Designing a minibinder against an SCP2 sterol-binding domain

A surface rich in methionine poses an awkward chemical problem. The side chain is greasy and worth burying, but it is also flexible and makes only weak hydrogen bonds, so it does little to fix a partner in one orientation. The site considered here, on an SCP2 sterol-binding domain-containing protein from a Saprospiraceae bacterium, was such a surface.

Target sequence: MTVKEFLNNLPNRVEPEALAGKESLFHFEISGEDGGDYTVKIADNQIEVMDGLVGDAKCTVKAKSKNFLKVINGETKAMMAVMMGKVKISNLSEMMEFAKYLGF

The starting minibinder had 77 residues: DRAREELAYFLIYNLSKGAGKDPAKYEYYRRLLRRLFSTEEIREQFREIIRYLREEGEKEAADRVARAFEAFLRALR

Computed backbone of the complex, before any changes:
């Protein structure tokens, strides 16, 4: 599973009513093999995923693709990856609020 | 459970970032950690994090957490 495949599947993982009243925008800057820049917008009871860094993010996630995938597939605990500097998160409070919807 | 473990890691991470640099941040997370976890749980989580970071070769990160742990233990007195 690639980073792009994972992010593009996020809208399919969440019931619209769980997103009611929630708004945020995340940038994912994933380097390395099969990486890329992505925007995940949460608004209007849905998650929208866009290629590139669109809009003004409340939280930016930076990681090499291999490290990001280890977290998403459960090989590394998210906060442990942050402690090791393998995943950088600019706004941990925003991430903690939305982690459930972003697969963390 | 997993959620409790991740919360402990989050609190210890922020405590360690505040240690020696941001006393207000250190104290805030110290109080939360003490309120939500037993002393024995806290010791176990610190040791697990330090062990893991050392095994991964993250010496500077492990030392930072270890120094925060020493400070935490001193404050218990």
């Amino acid at each position: 599973m690639t980073v792009k495949e994972f992010l593009n599947n996020l809208p399919n993982r969440v019931e619209p009513e769980a997103l009611a009243g929630k708004e945020s925008l995340f940038h994912f800057e994933i380097s390395g093999e099969d990486g890329g820049d992505y925007t995940v917008k949460i608004a209007d009871n849905q998650i929208e995923v866009m290629d590139g860094l669109v809009g003004d993010a409340k939280c930016t996630v930076k990681a090499k693709s291999k490290n990001f995938l280890k977290v998403i597939n459960g090989e590394t605990k998210a906060m442990m990856a942050v402690m090791m500097g393998k995943v950088k998160i600019s706004n941990l409070s925003e991430m903690m609020e939305f982690a459930k919807y972003l697969g963390f | 459970d997993r959620a409790r473990e991740e919360l402990a890691y989050f609190l210890i991470y922020n405590l360690s970032k505040g240690a020696g640099k941001d006393p207000a941040k250190y104290e805030y997370y110290r109080r939360l950690l003490r309120r939500l976890f037993s002393t024995e749980e806290i010791r176990e989580q610190f040791r697990e994090i330090i062990r893991y970071l050392r095994e991964e070769g993250e010496k500077e990160a492990a030392d930072r957490v270890a120094r925060a742990f020493e400070a935490f233990l001193r404050a218990l007195r």

All structures and binding outcomes described here came from computation, and none was measured. A script chose the replacements, and each mutant was built on and compared with the template, meaning the best design up to that point. The first template was the starting design, which had no reliably predicted position on the target.

1. The first mutant combined Tyr13→Arg in binder helix 1, Leu53→Gln in helix 3 and Glu58→Met in a loop. None of the old residues had an assignable partner. The set was predicted to weaken binding and was dropped. The mutant's placement was also uncertain, so contacts could not explain the loss.

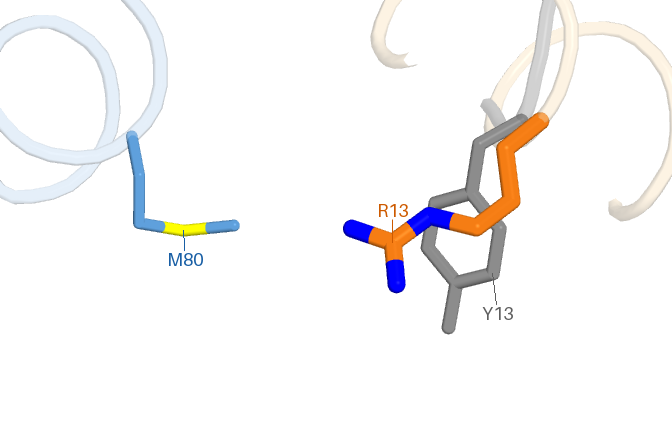
Tyr13→Arg near target Met80, with the old binder laid onto the new pose, the old side chain in gray, the new one in orange and target residues in blue. These views use one predicted model apiece and draw its polar contacts as dashes; a bond that most other predictions lack is treated as absent in the text.

2. Ile49→Leu in helix 3 came with Glu58→Asp in the loop, two conservative replacements at positions without known contacts. The modelled interface deteriorated, and the template stayed. One replacement moved a branch point and the other shortened an acid, but with no dependable pose neither could be blamed.

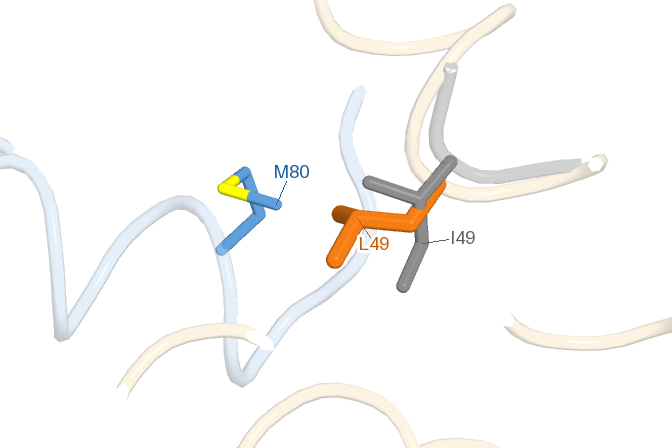
Ile49→Leu near target Met80, with the old binder laid onto the new pose.

3. Tyr13→Lys and Glu58→Gln exchanged an aromatic ring for a cation and neutralized a loop acid, again where no partners were established. Weaker binding was predicted, and both were discarded. The binder still had no settled position from which to read a cause.

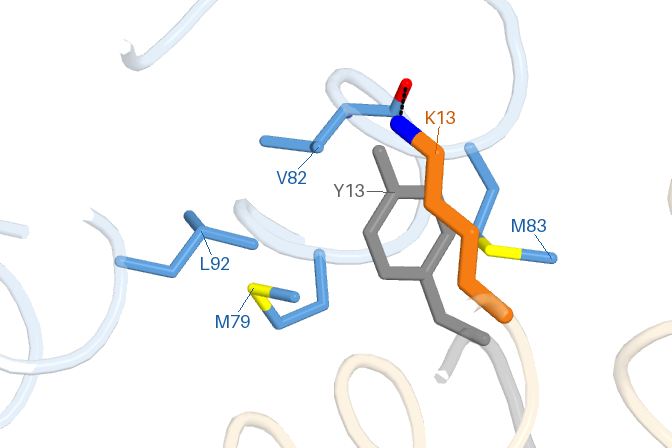
Tyr13→Lys with target Met79, Val82, Met83 and Leu92.

4. Glu6→Asp shortened an acid in helix 1, while Glu58→Lys reversed the loop charge. Neither glutamate had a defined contact. The modelled interface deteriorated, leaving the template in place. The new side chains could not be located reliably against the target either, so the reason remained open.

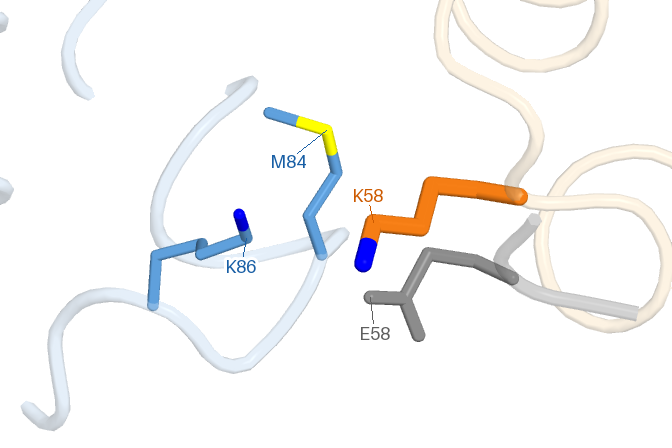
Glu58→Lys with target Met84 and Lys86.

5. Glu5→Trp, Tyr52→Met and Ala61→Ile put nonpolar side chains into helices 1, 3 and 4, at positions with no assigned partners. Predicted binding was essentially unchanged, and the mutant was not kept. This added hydrophobic bulk had not been enough to define a pose.

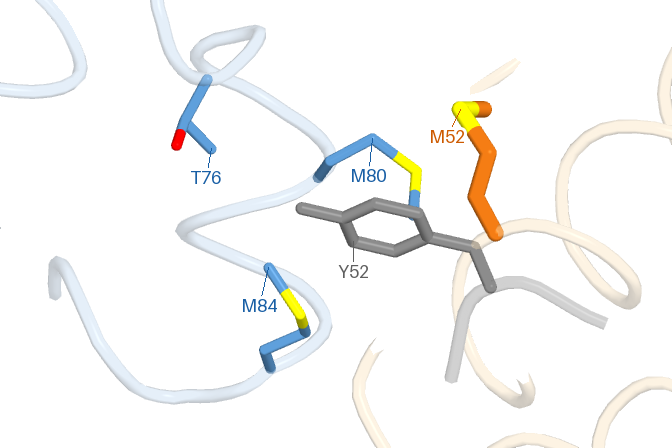
Tyr52→Met with target Thr76, Met80 and Met84.

6. Glu5→Ser, Tyr9→Leu and Tyr13→Glu altered three successive turns along one face of helix 1, whose contacts were still unknown. Together they were predicted to weaken binding and were set aside. Two aromatic rings had gone, but the docking remained too uncertain to say whether that mattered.

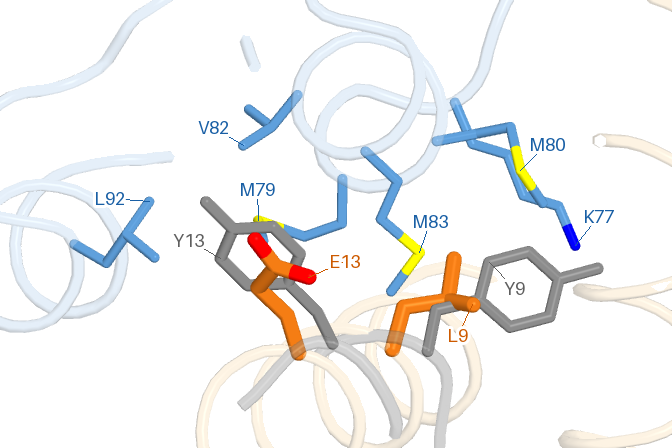
Tyr9→Leu and Tyr13→Glu with target Lys77, Met79, Met80, Val82, Met83 and Leu92.

7. Leu7→Glu and Tyr9→Glu placed two acids in helix 1, replacing residues with no identifiable partners. The modelled interface improved, and this mutant became the template. It had a credible pose, in which Glu9 formed a salt bridge with target Lys77 and lay against Met79 and Met80, while Glu7 made no persistent contact. Glutamate plausibly suited position 9 because its methylenes could touch the methionines while its charge helped orient the helix, although the two replacements were not tested apart.

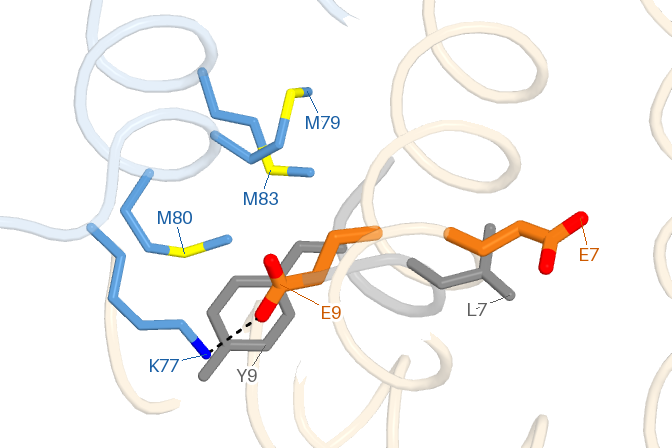
Tyr9→Glu and Leu7→Glu with target Lys77, Met79, Met80 and Met83.

8. Tyr13→Arg was paired with Tyr52→Phe. In the template, Tyr13 rested on target Met79, Val82, Met83 and Leu92, and Tyr52 in helix 3 covered Met80 and Met84. The modelled interface deteriorated sharply, so both tyrosines stayed. The mutant no longer docked with any certainty. Putting a charge into a wholly nonpolar patch was the likelier cause, but the loss of the Tyr52 hydroxyl could not be excluded.

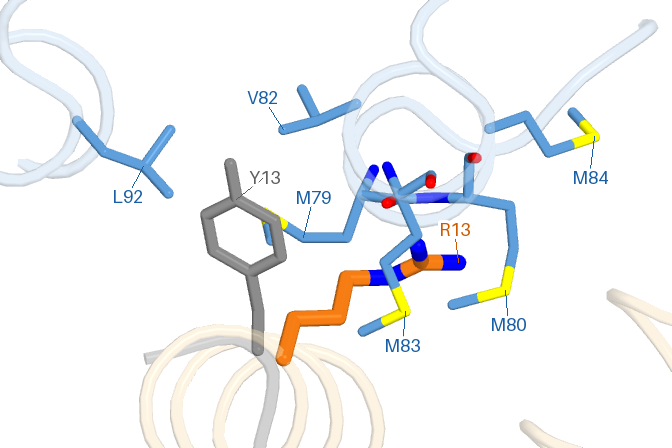
Tyr13→Arg with target Met79, Met80, Val82, Met83, Met84 and Leu92, the mutant laid onto the earlier design's pose.

9. Lys25→Ala trimmed a helix 2 residue that had no lasting contact with the target. It made no appreciable difference to predicted binding and was not carried forward. Ala25 was likewise out of contact. Binder Phe10 lost its contact with target Ser93, and binder Tyr52 its contact with Met84, which suggested that those two were of little consequence.

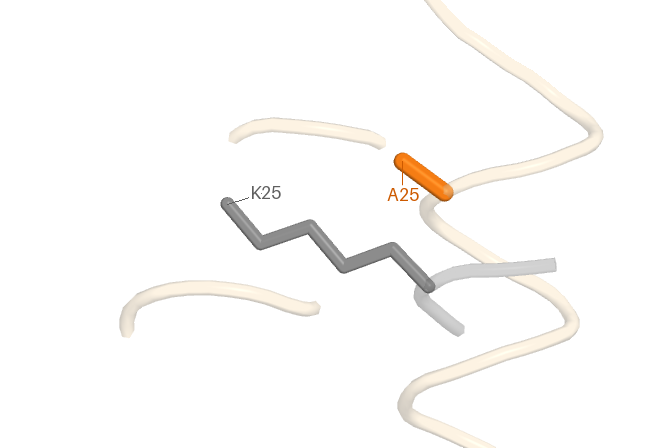
Lys25→Ala, with no target residue close enough to be drawn.

10. Glu5→Asp shortened an acid that formed a second salt bridge to target Lys77, and Leu53→Ser removed a helix 3 side chain that leaned on Met83. The pair was predicted to weaken binding greatly and was rejected. No trustworthy pose remained. Aspartate may have fallen short of the lysine, serine may have left the methionine uncovered, or both.

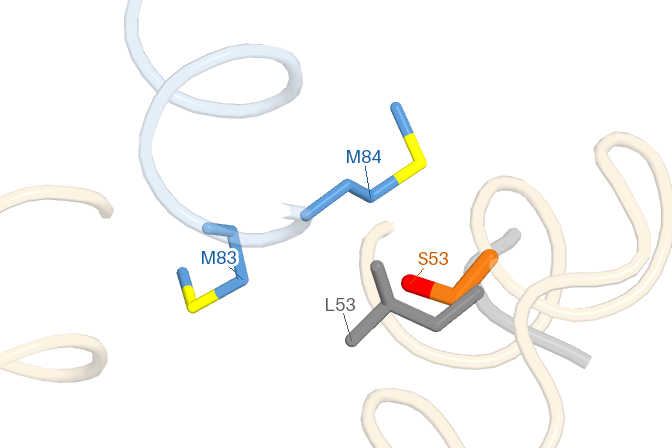
Leu53→Ser with target Met83 and Met84.

11. Glu56→Asn in helix 3 and Glu58→Asp in the following loop shortened two residues that both touched target Met84. The modelled interface held about level, and the template was retained. Asp58 still reached Met84, whereas Asn56 only grazed it. This edge of the interface apparently tolerated shorter polar side chains.

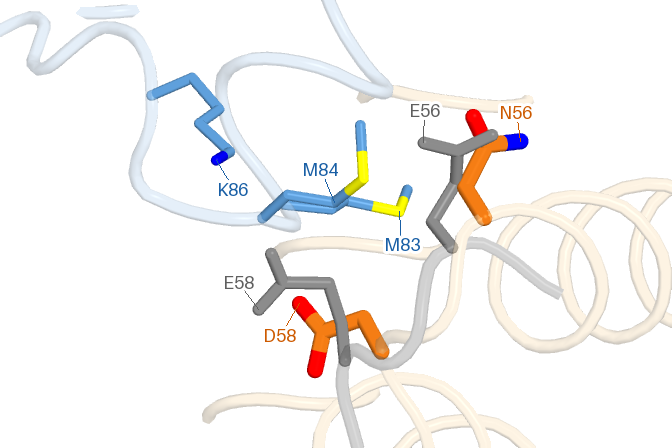
Glu58→Asp and Glu56→Asn with target Met83, Met84 and Lys86.

12. Glu6→Phe, Phe10→Ala and Tyr13→His redistributed bulk along helix 1. Glu6 had only brushed target Met79 and Met96, Phe10 had lain on Leu92, Ser93 and Met96, and Tyr13 on Met79, Val82, Met83 and Leu92. The modelled interface improved greatly, and all three entered the template. Phe6 now nestled among target Ala78, Met79, Met95 and Met96, and Ala10 met Met79 and Met96. His13 kept the tyrosine's partners except Leu92, and binder Glu7 gained a contact with Met96. A ring at position 6 probably filled nonpolar space that the acid had left unused, while the smaller alanine may have let the helix sit closer, but no replacement could be credited alone.

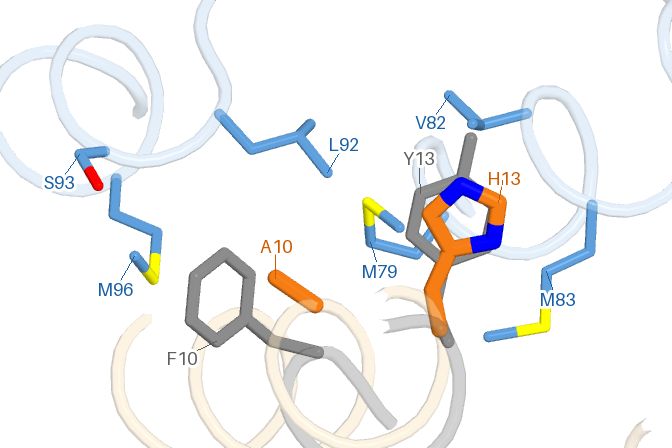
Tyr13→His and Phe10→Ala with target Met79, Val82, Met83, Leu92, Ser93 and Met96.

13. His13→Glu changed only the side chain facing target Met79, Val82 and Met83. A large loss of binding was predicted, and histidine was kept. Glu13 touched the same three residues, while binder Phe6 slipped away from target Ala78. The likely cost was stripping water from a carboxylate that had no countercharge nearby. That reading also fitted the earlier mutants with Arg, Lys or Glu here, all of which fared worse, though each carried other replacements.

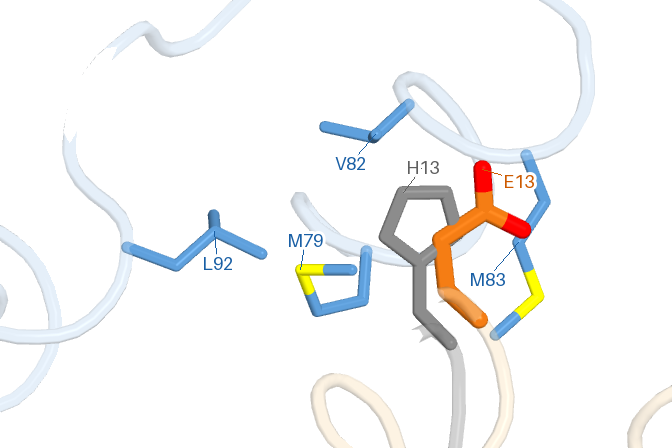
His13→Glu with target Met79, Val82, Met83 and Leu92.

14. Glu9→Arg reversed the charge of a residue that paired with target Lys77 and touched Met79 and Met80. It was predicted to weaken binding, so Glu9 remained. Arginine kept both methionine contacts but could not form the salt bridge. Binder Glu5 also lost its bridge, and binder Arg2 came close to the like charge of Lys77. With the packing partners preserved, the loss pointed to electrostatics around that lysine.

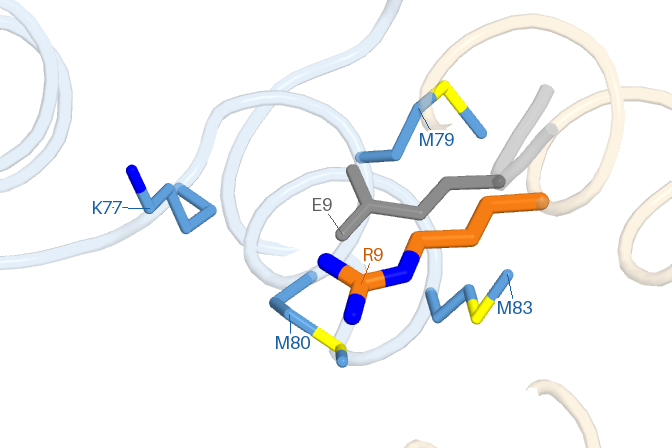
Glu9→Arg with target Lys77, Met79, Met80 and Met83.

15. Asn14→Leu replaced a helix 1 amide that scarcely reached target Leu92. The modelled interface improved, and the template took on the leucine. Leu14 sat properly against Leu92, binder Phe6 extended its contacts to target Ala99 and Phe104, and binder Leu11 reached Met96. Leucine matches a nonpolar partner and favors helices more than asparagine does, so it may have seated the whole helix better.

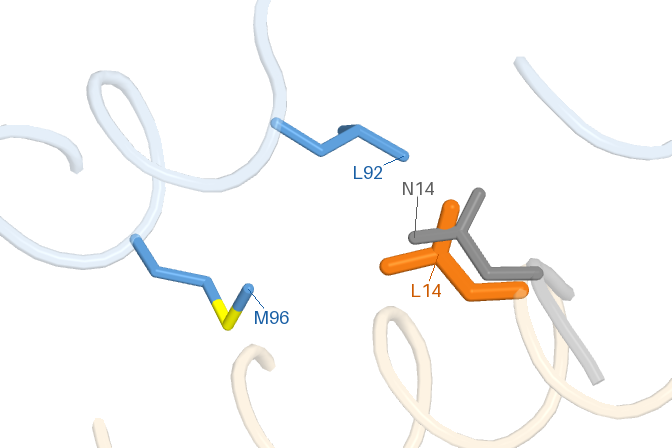
Asn14→Leu with target Leu92 and Met96.

16. Gly18→Ser in helix 1 accompanied Glu60→Ala in helix 4, where neither old residue touched the target consistently. The two were predicted to strengthen binding and were adopted. Neither new residue made a stable contact, so the interface offered no explanation. An effect on the binder's own fold was possible, since serine is less flexible than glycine and alanine favors helices.

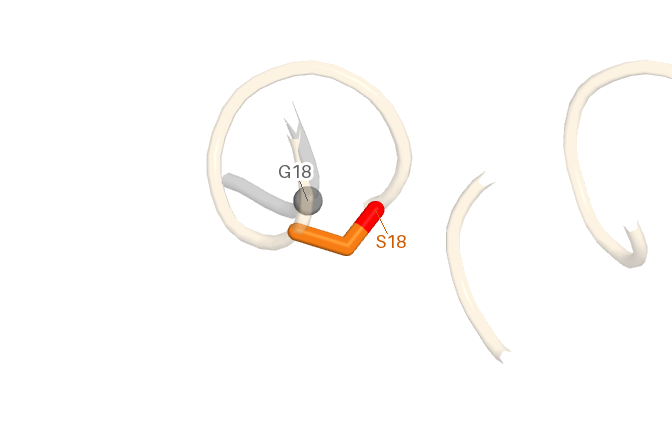
Gly18→Ser, with no target residue close enough to be drawn.

Mutant 16 was the best design overall, with a confidently modelled interface and far stronger predicted binding than the start. It carried Glu6→Phe, Leu7→Glu, Tyr9→Glu, Phe10→Ala, Tyr13→His, Asn14→Leu, Gly18→Ser and Glu60→Ala.

Final sequence: DRAREFEAEALIHLLSKSAGKDPAKYEYYRRLLRRLFSTEEIREQFREIIRYLREEGEKAAADRVARAFEAFLRALR

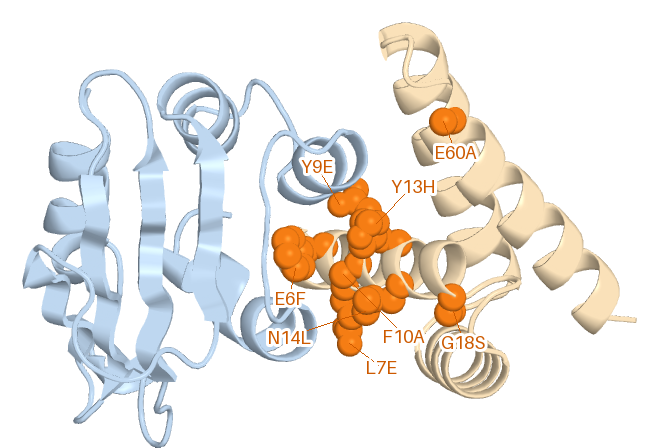
The whole final complex, with the target in pale blue, the binder in pale orange and the side chains that differ from the start as orange spheres.

For this target, the predictions favored broad nonpolar coverage with charge pairing at one edge. Binder helix 1 supplied most of it. Phe6 offered a large ring to target Ala78, Met79, Met95, Met96, Ala99 and Phe104, beside a small Ala10 against Met79 and Met96. Leu11 covered Met96, which Glu7 also touched, and Leu14 gave Leu92 an aliphatic partner. Position 13 did best with a ring that could stay neutral, histidine or tyrosine, over Met79, Val82 and Met83. Glutamates at 5 and 9 paired with target Lys77, with the evidence clearest for position 9.

Binder helix 3 covered the remaining methionines, with Ile49 on Met80 and Met83, Tyr52 on Met80 and Met84, and Leu53 on Met83. Keeping these large and hydrophobic was the choice most consistent with the predictions, though none was changed alone. Positions 56 and 58, beside Met84, accepted shorter polar residues. The predictions argued against a charged side chain at 13, a cation at 9, and shortening Glu5 and Leu53 together.